# Design review of a nanobody against a DUF6438 protein

The target was a DUF6438 domain-containing protein from Cyanophyceae.

Target sequence: MNKEFPKIRKLVLSRGMCFGSCPVYDVTVFEDGSVEWLGEDFVEVVGFASWSIPISRIIEIEKALNHASFQALNDSYSEYGMTCQASCDLQVEYQDGFVKSVHHYHGDFSAPEALRRLENKLDKLIETAFYIGRNSDKEL

Starting nanobody, numbered sequentially along its chain: QVQLVESGGGLVQAGGSLRLSCAASGFDEDDDSMYWYRQAPGKEREWVAAIIYEINLMEYADSVKGRFTISRDNAKNTVYLQMNSLKPEDTAVYYCYVLEDDVYWGQGTQVTVSA

Backbone model:
């Protein structure tokens, strides 16, 4: 019962433009459960916002990262397989000082499917649905 | 297919107790975390309590600390919310909630606390 996952200090999830109406935003989560949002385009909340999530949710984020083997992923998946797709950037600073960044172009078919699932699960864990708005129910 | 069924709601006088249950099915296993939320009329849904089973962590919103206790049975399929010292402000529909690949909510159970 003493299962421990690598502890995060800060996580940044960034979603960029696509051809179409993909949500564009940055969201930052800190180890204390505070969340900072910057909405740019195709989101319900444009501009800055902040909220808090329970510490249990931070632990779930740590678990999700470990389950996806996030630290072992490539730093970039940016080969073309399909054009005009969005990118998702995920940066995690761990409490031991290690920093892992993954750039994920969604048109790169070589990227692990688990990475896309991780990105979408992180939105749910961070509770971005209200801020994204109408597209929050869809996989991004 | 994840399904969540809440039960145990009802009408109780202030200072009384209720025990809510959430029966869960369709999960893939041992990593289940479960949350209780509530929604009072005209208000946004708010978090109440959480349990992360695999590390035996229980967490509570400040408004319910010391009065509510979340627990899980040995079969790992049912989570409880023991609500003591109930106040009229606790009146709400209570929902259990699980996050797997998606968000799953139960149908809700009404708790009404009369003065």
């Amino acid at each position: 019962m003493n299962k421990e996952f690598p502890k995060i200090r800060k996580l940044v999830l960034s979603r960029g433009m696509c051809f179409g109406s993909c949500p564009v935003y940055d969201v930052t989560v800190f180890e204390d459960g505070s969340v900072e949002w910057l909405g740019e385009d195709f989101v319900e909340v444009v501009g800055f916002a902040s909220w808090s999530i329970p510490i249990s949710r931070i632990i779930e984020i740590e678990k999700a990262l470990n389950h996806a083997s996030f630290q072992a992923l490539n730093d970039s998946y940016s080969e073309y397989g399909m054009t005009c797709q969005a990118s998702c950037d995920l940066q995690v600073e761990y409490q031991d000082g290690f920093v892992k960044s993954v750039h994920h172009y969604h048109g790169d078919f070589s990227a692990p499917e688990a990475l896309r699932r991780l990105e979408n699960k992180l939105d749910k864990l961070i509770e971005t649905a209200f801020y994204i708005g109408r597209n929050s129910d869809k996989e991004l | 297919q994840v399904q969540l069924v809440e039960s145990g709601g009802g009408l109780v006088q202030a200072g009384g107790s209720l025990r809510l249950s959430c029966a869960a099915s369709g999960f893939d296993e041992d990593d289940d975390s479960m949350y209780w939320y509530r929604q009072a009329p005209g208000k946004e849904r708010e978090w109440v309590a959480a349990i992360i089973y695999e590390i035996n962590l229980m967490e509570y919103a400040d408004s319910v600390k010391g009065r509510f206790t979340i627990s899980r049975d040995n079969a790992k399929n049912t989570v409880y919310l023991q609500m003591n010292s109930l106040k009229p402000e606790d009146t709400a529909v209570y929902y259990c909630y699980v996050l797997e690949d998606d968000v799953y909510w139960g149908q809700g159970t009404q708790v009404t606390v009369s003065a």

All structures and binding outcomes were computed predictions, not measurements.

Round 1. The starting nanobody, as the current lead, received S33D in CDR1 and E54G in CDR2. S33 had hydrogen-bonded to target E60, and E54 had formed a salt bridge with target K63. Predicted affinity was lower. No reliable complex emerged, possibly because D33 faced another acid while glycine gave up the salt bridge.

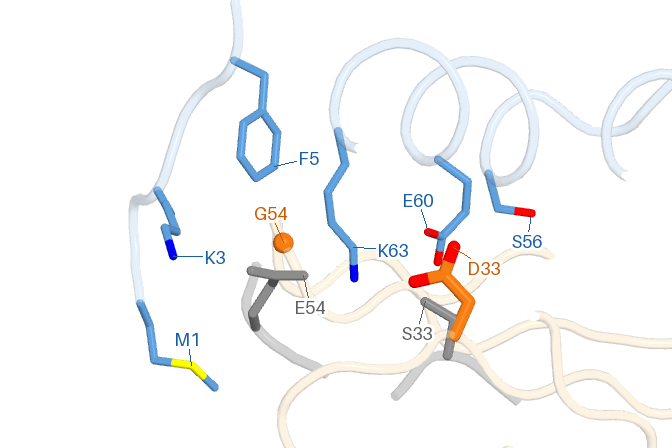
E54G and S33D overlaid on the earlier pose near target E60 and K63, with old side chains gray, new ones orange and target residues blue. Each close-up shows one of several predicted models, with close polar atoms joined by dashes; a bond that most other predictions lack is treated as absent in the text.

Round 2. E54R, L57V and E59W altered CDR2. E54 had paired with target K63, L57 had touched target S56, and E59 had hydrogen-bonded to the backbone of target I55 and S56. The set was predicted to weaken binding. Its pose was uncertain, but arginine may have repelled K63, and tryptophan could not accept hydrogen bonds as glutamate had.

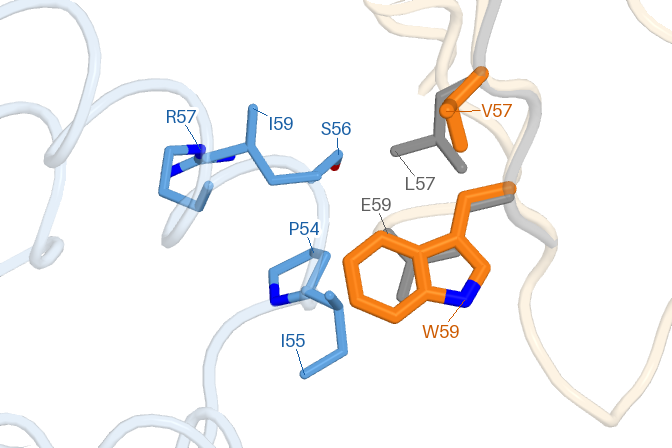
E59W and L57V overlaid on the earlier pose near target P54, I55 and S56.

Round 3. S33G and E59L replaced the hydrogen-bond partners of target E60 and of target I55 and S56. Predicted affinity fell. The nanobody could not be placed with confidence, plausibly because neither replacement offered a polar side chain.

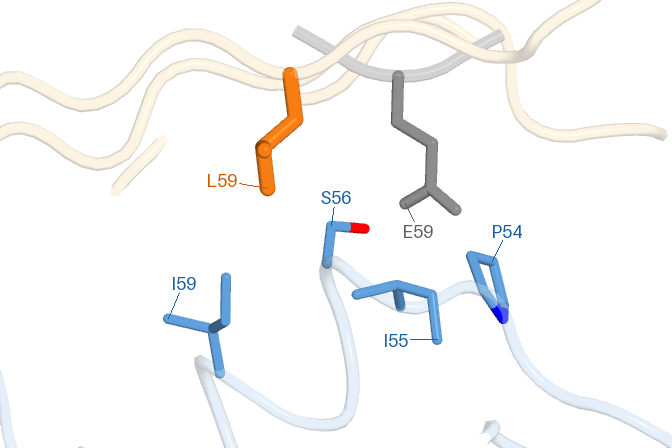
E59L beside target P54, I55 and S56.

Round 4. I55W in CDR2 was paired with D102E in CDR3. Binder I55 had rested against target I59, and D102 had formed a salt bridge with target K124. Binding was predicted to weaken. Tryptophan may have been too bulky, though there was no dependable structure to check this against.

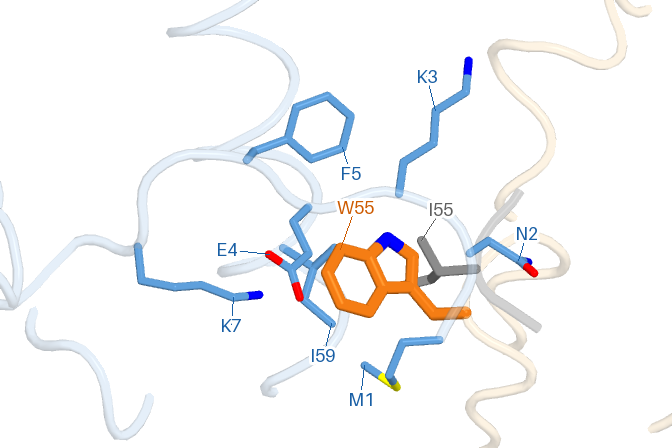
Binder I55W near target K3, F5 and I59.

Round 5. E54F and D102E changed the acids paired with target K63 and K124. Predicted affinity was lower, and the binding mode was unresolved. Losing the charge at 54 was a plausible cause, but D102E was never tested alone.

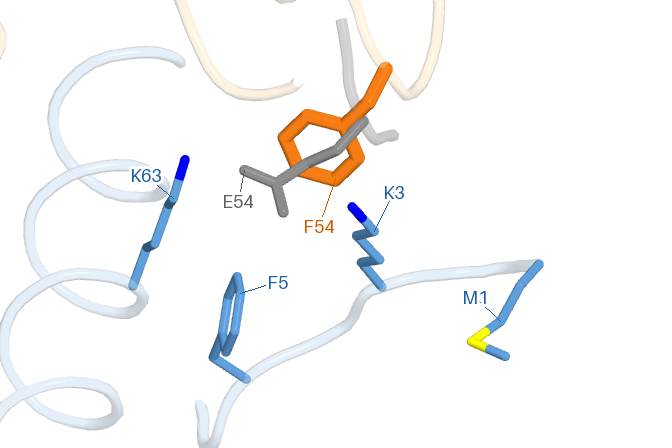
E54F near target K3, F5 and K63.

Round 6. N56A changed a CDR2 residue without a steady contact, and Y97K a CDR3 residue that had grazed target R57 and K124. The pair was predicted to weaken binding. No trustworthy pose resulted; lysine was perhaps unwelcome between those positive neighbours.

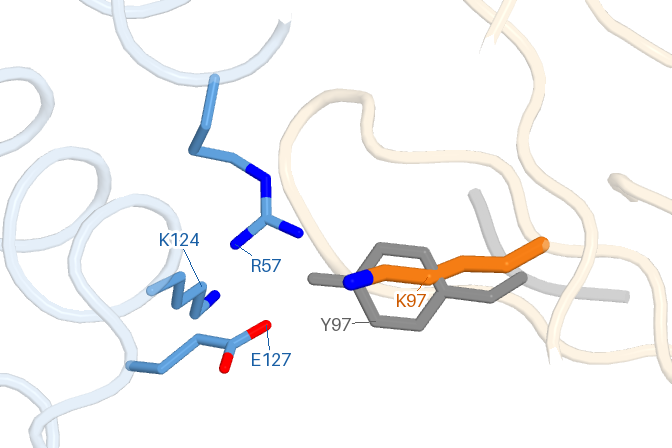
Y97K near target R57, K124 and E127.

Round 7. Y53L replaced a CDR2 residue with no consistent partner, while E54D shortened the acid facing target K63. Predicted affinity was essentially unchanged, so the starting design remained the current lead. D54 kept the salt bridge, L53 stayed unengaged, and L57 reached target I59. Charge at 54 seemed to matter more than length.

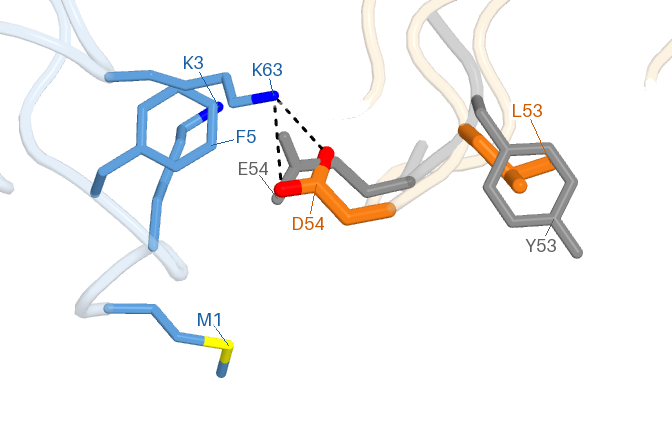
E54D and Y53L near target K3, F5 and K63.

Round 8. Y53A, E54G and I55V trimmed CDR2, where E54 and I55 had contacted target K63 and I59. Weaker binding was predicted, without a credible pose. This fitted a need for an acid at 54, although the other substitutions could have contributed.

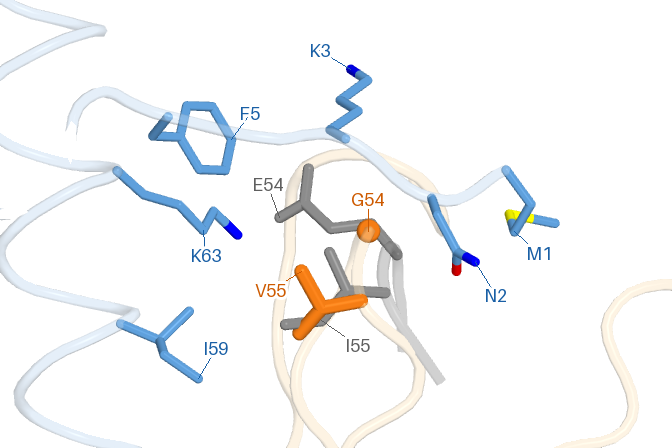
Binder I55V and E54G near target I59 and K63.

Round 9. D31N in CDR1 accompanied L99D and E100I in CDR3. L99 had lain against target K121, K124 and L125, while D31 and E100 had only brushed target K63 and K121, respectively. Predicted affinity dropped. The new contacts could not be established, but aspartate probably suited the nonpolar leucine and lysine stems poorly.

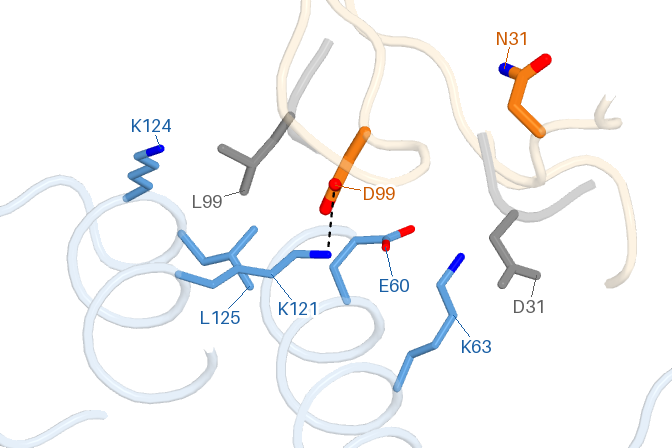
L99D and D31N with target K63, K121, K124 and L125.

Round 10. I55V and N56D in CDR2 were combined with V103E in CDR3. Binder I55 had touched target I59, V103 had touched target K124, and N56 had lacked a stable partner. Predicted affinity was much higher, and this became the current lead. V55 still met I59, while D56 and E103 only skimmed target M1 and K124. Binder Y35 gained a hydrogen bond to target E60, I52 packed against E60, and E54 bonded backbone to backbone with target K3, though Y37 lost its bond to target E127. Added negative charge may have complemented the nearby lysines, but no substitution could be credited alone.

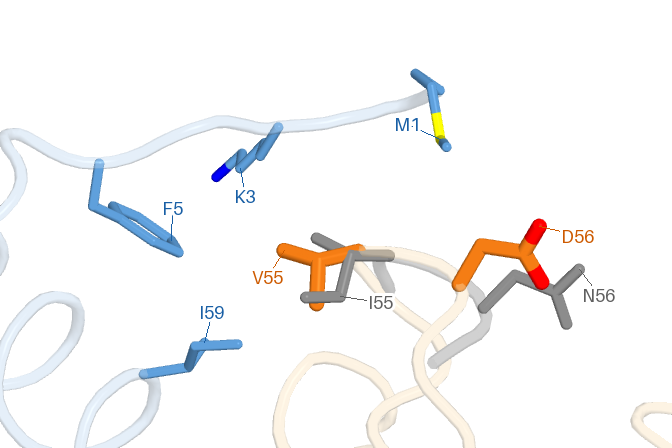
Binder I55V and N56D near target M1, K3, F5 and I59.

Round 11. E59D shortened the acid that had engaged target P54, I55 and S56, and L99V shortened the side chain against target K121, K124 and L125. Together they were predicted to weaken binding greatly. D59 merely touched S56, without the hydrogen bonds, V99 lost L125, and E54 lost its backbone bond to target K3. Both replacements apparently lacked reach.

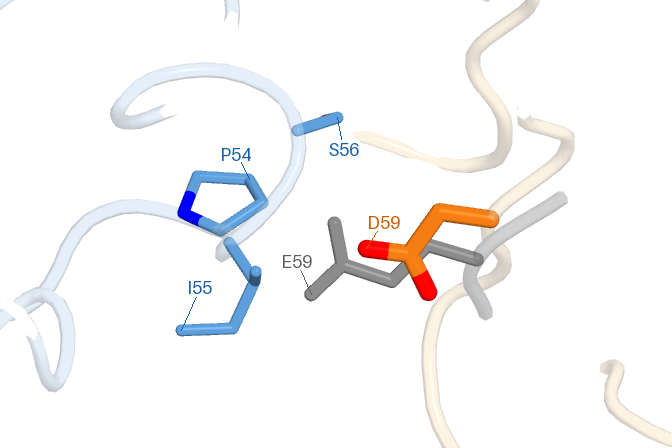
E59D beside target P54, I55 and S56.

Round 12. S33T and Y35F changed CDR1 residues that had hydrogen-bonded to target E60, with Y35 also touching target S56 and R57. The pair was predicted to strengthen binding and joined the current lead. T33 bonded to target E60 and K63 and packed against E60, while F35 kept R57. Y37 regained target E127, whereas I52 left E60 and L57 left S56. Threonine's methyl group may have improved the fit, and the tyrosine hydroxyl appeared dispensable.

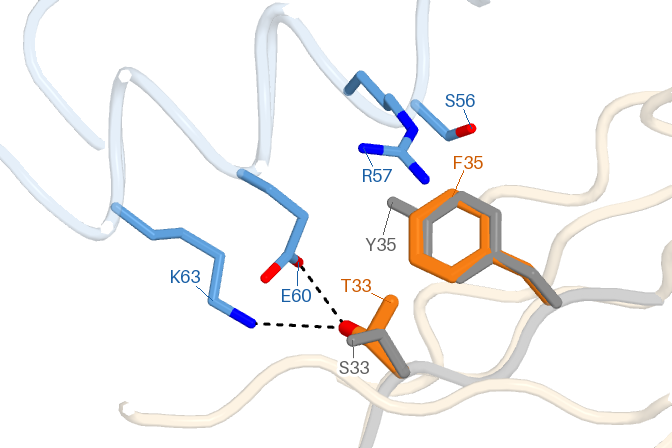
Y35F and S33T near target R57, E60 and K63.

Round 13. F35H replaced the ring against target R57, and E54N replaced an acid that by then bridged target K3 and K63 and touched F5. Predicted affinity was far lower. H35 hydrogen-bonded to target E60, and N54 held only the K3 backbone. T33 lost its bond to E60, Y37 and L57 lost target E127 and I59, and D102 approached the like-charged target E139. The new hydrogen bond evidently could not offset the lost salt bridges and packing.

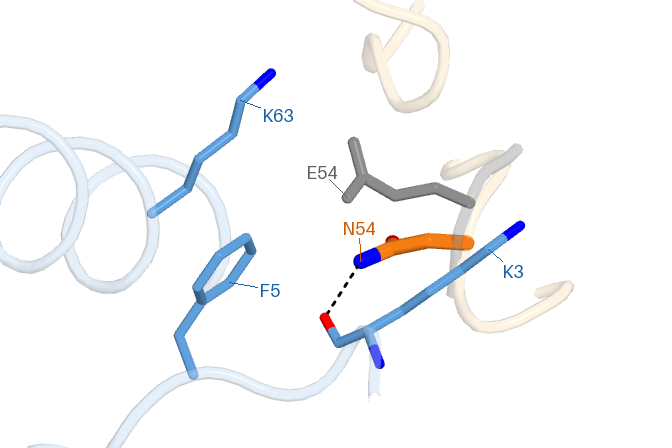
E54N near target K3, F5 and K63.

Round 14. L57Y changed a CDR2 contact with target I59, and L99I a CDR3 contact with target K121, K124 and L125. Predicted affinity rose, and both entered the current lead. Y57 spread across target I55, S56 and I59, while I99 kept K121 and L125 but released K124. The broader aromatic surface was a likely benefit, though its effect was not isolated.

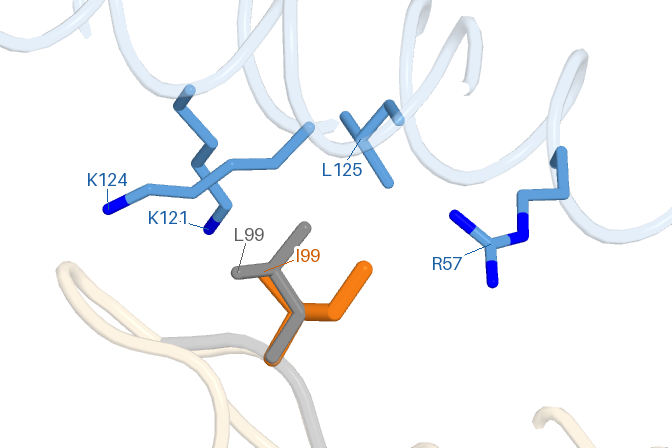
L99I near target K121, K124 and L125.

Round 15. T33S and E103V restored starting residues where T33 had bonded to and packed against target E60, and E103 had leaned on target K124. The reversal was predicted to weaken binding. S33 kept only the hydrogen bond and V103 still touched K124, while I52 and E59 added packing against target E60 and S56. Losing the methyl group, the negative charge or both could have explained the decline.

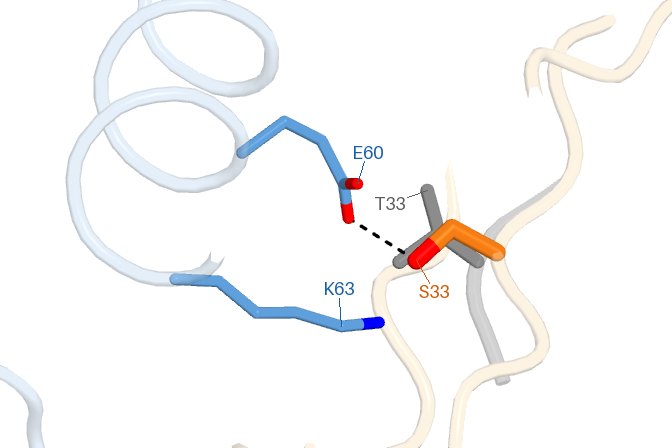
T33S beside target E60 and K63.

Round 16. D31S removed a CDR1 acid lying close to target E60, and T33I replaced E60's hydrogen-bond partner. Predicted affinity fell sharply. S31 had no lasting contact, and I33 touched target S56 and E60 without a hydrogen bond; E54 and I99 also lost target F5 and K121. The missing hydroxyl at 33 probably outweighed any relief of charge repulsion.

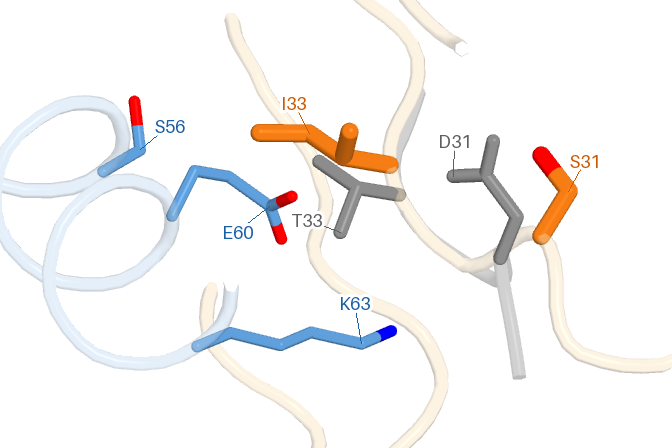
T33I and D31S near target S56, E60 and K63.

The best design came from round 14. It carried S33T, Y35F, I55V, N56D, L57Y, L99I and V103E, with a confidently modelled interface and predicted affinity far above that of the start.

Final sequence: QVQLVESGGGLVQAGGSLRLSCAASGFDEDDDTMFWYRQAPGKEREWVAAIIYEVDYMEYADSVKGRFTISRDNAKNTVYLQMNSLKPEDTAVYYCYVIEDDEYWGQGTQVTVSA

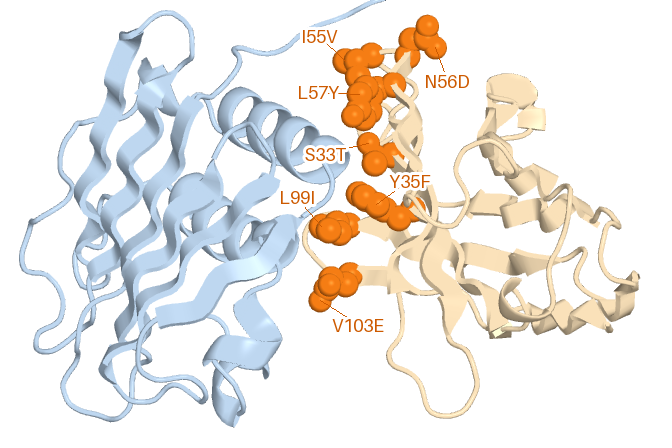
The final complex, with the target pale blue, the binder pale orange and side chains that differ from the start as orange spheres.

The predictions favored binder acids facing the target's lysines: E54 at K3 and K63, D32 at K63, and D102 and E103 at K124. They also favored a small hydroxyl-bearing residue at 33 for target E60, and glutamate at 59, long enough to reach the backbone of target I55 and S56. Preferred packing came from aromatic residues at 35 and 57, against target R57 and I55, S56 and I59, and from leucine or isoleucine at 99, reaching target L125. Binder Y37, W47 and I52 supported the interface but were never varied. Because substitutions always came in groups, the warnings remained inferences: the predictions disfavored removing the acid at 54 or the hydroxyl at 33, replacing E59, shortening or charging 99, and introducing histidine at 35, tryptophan at 55 or lysine at 97.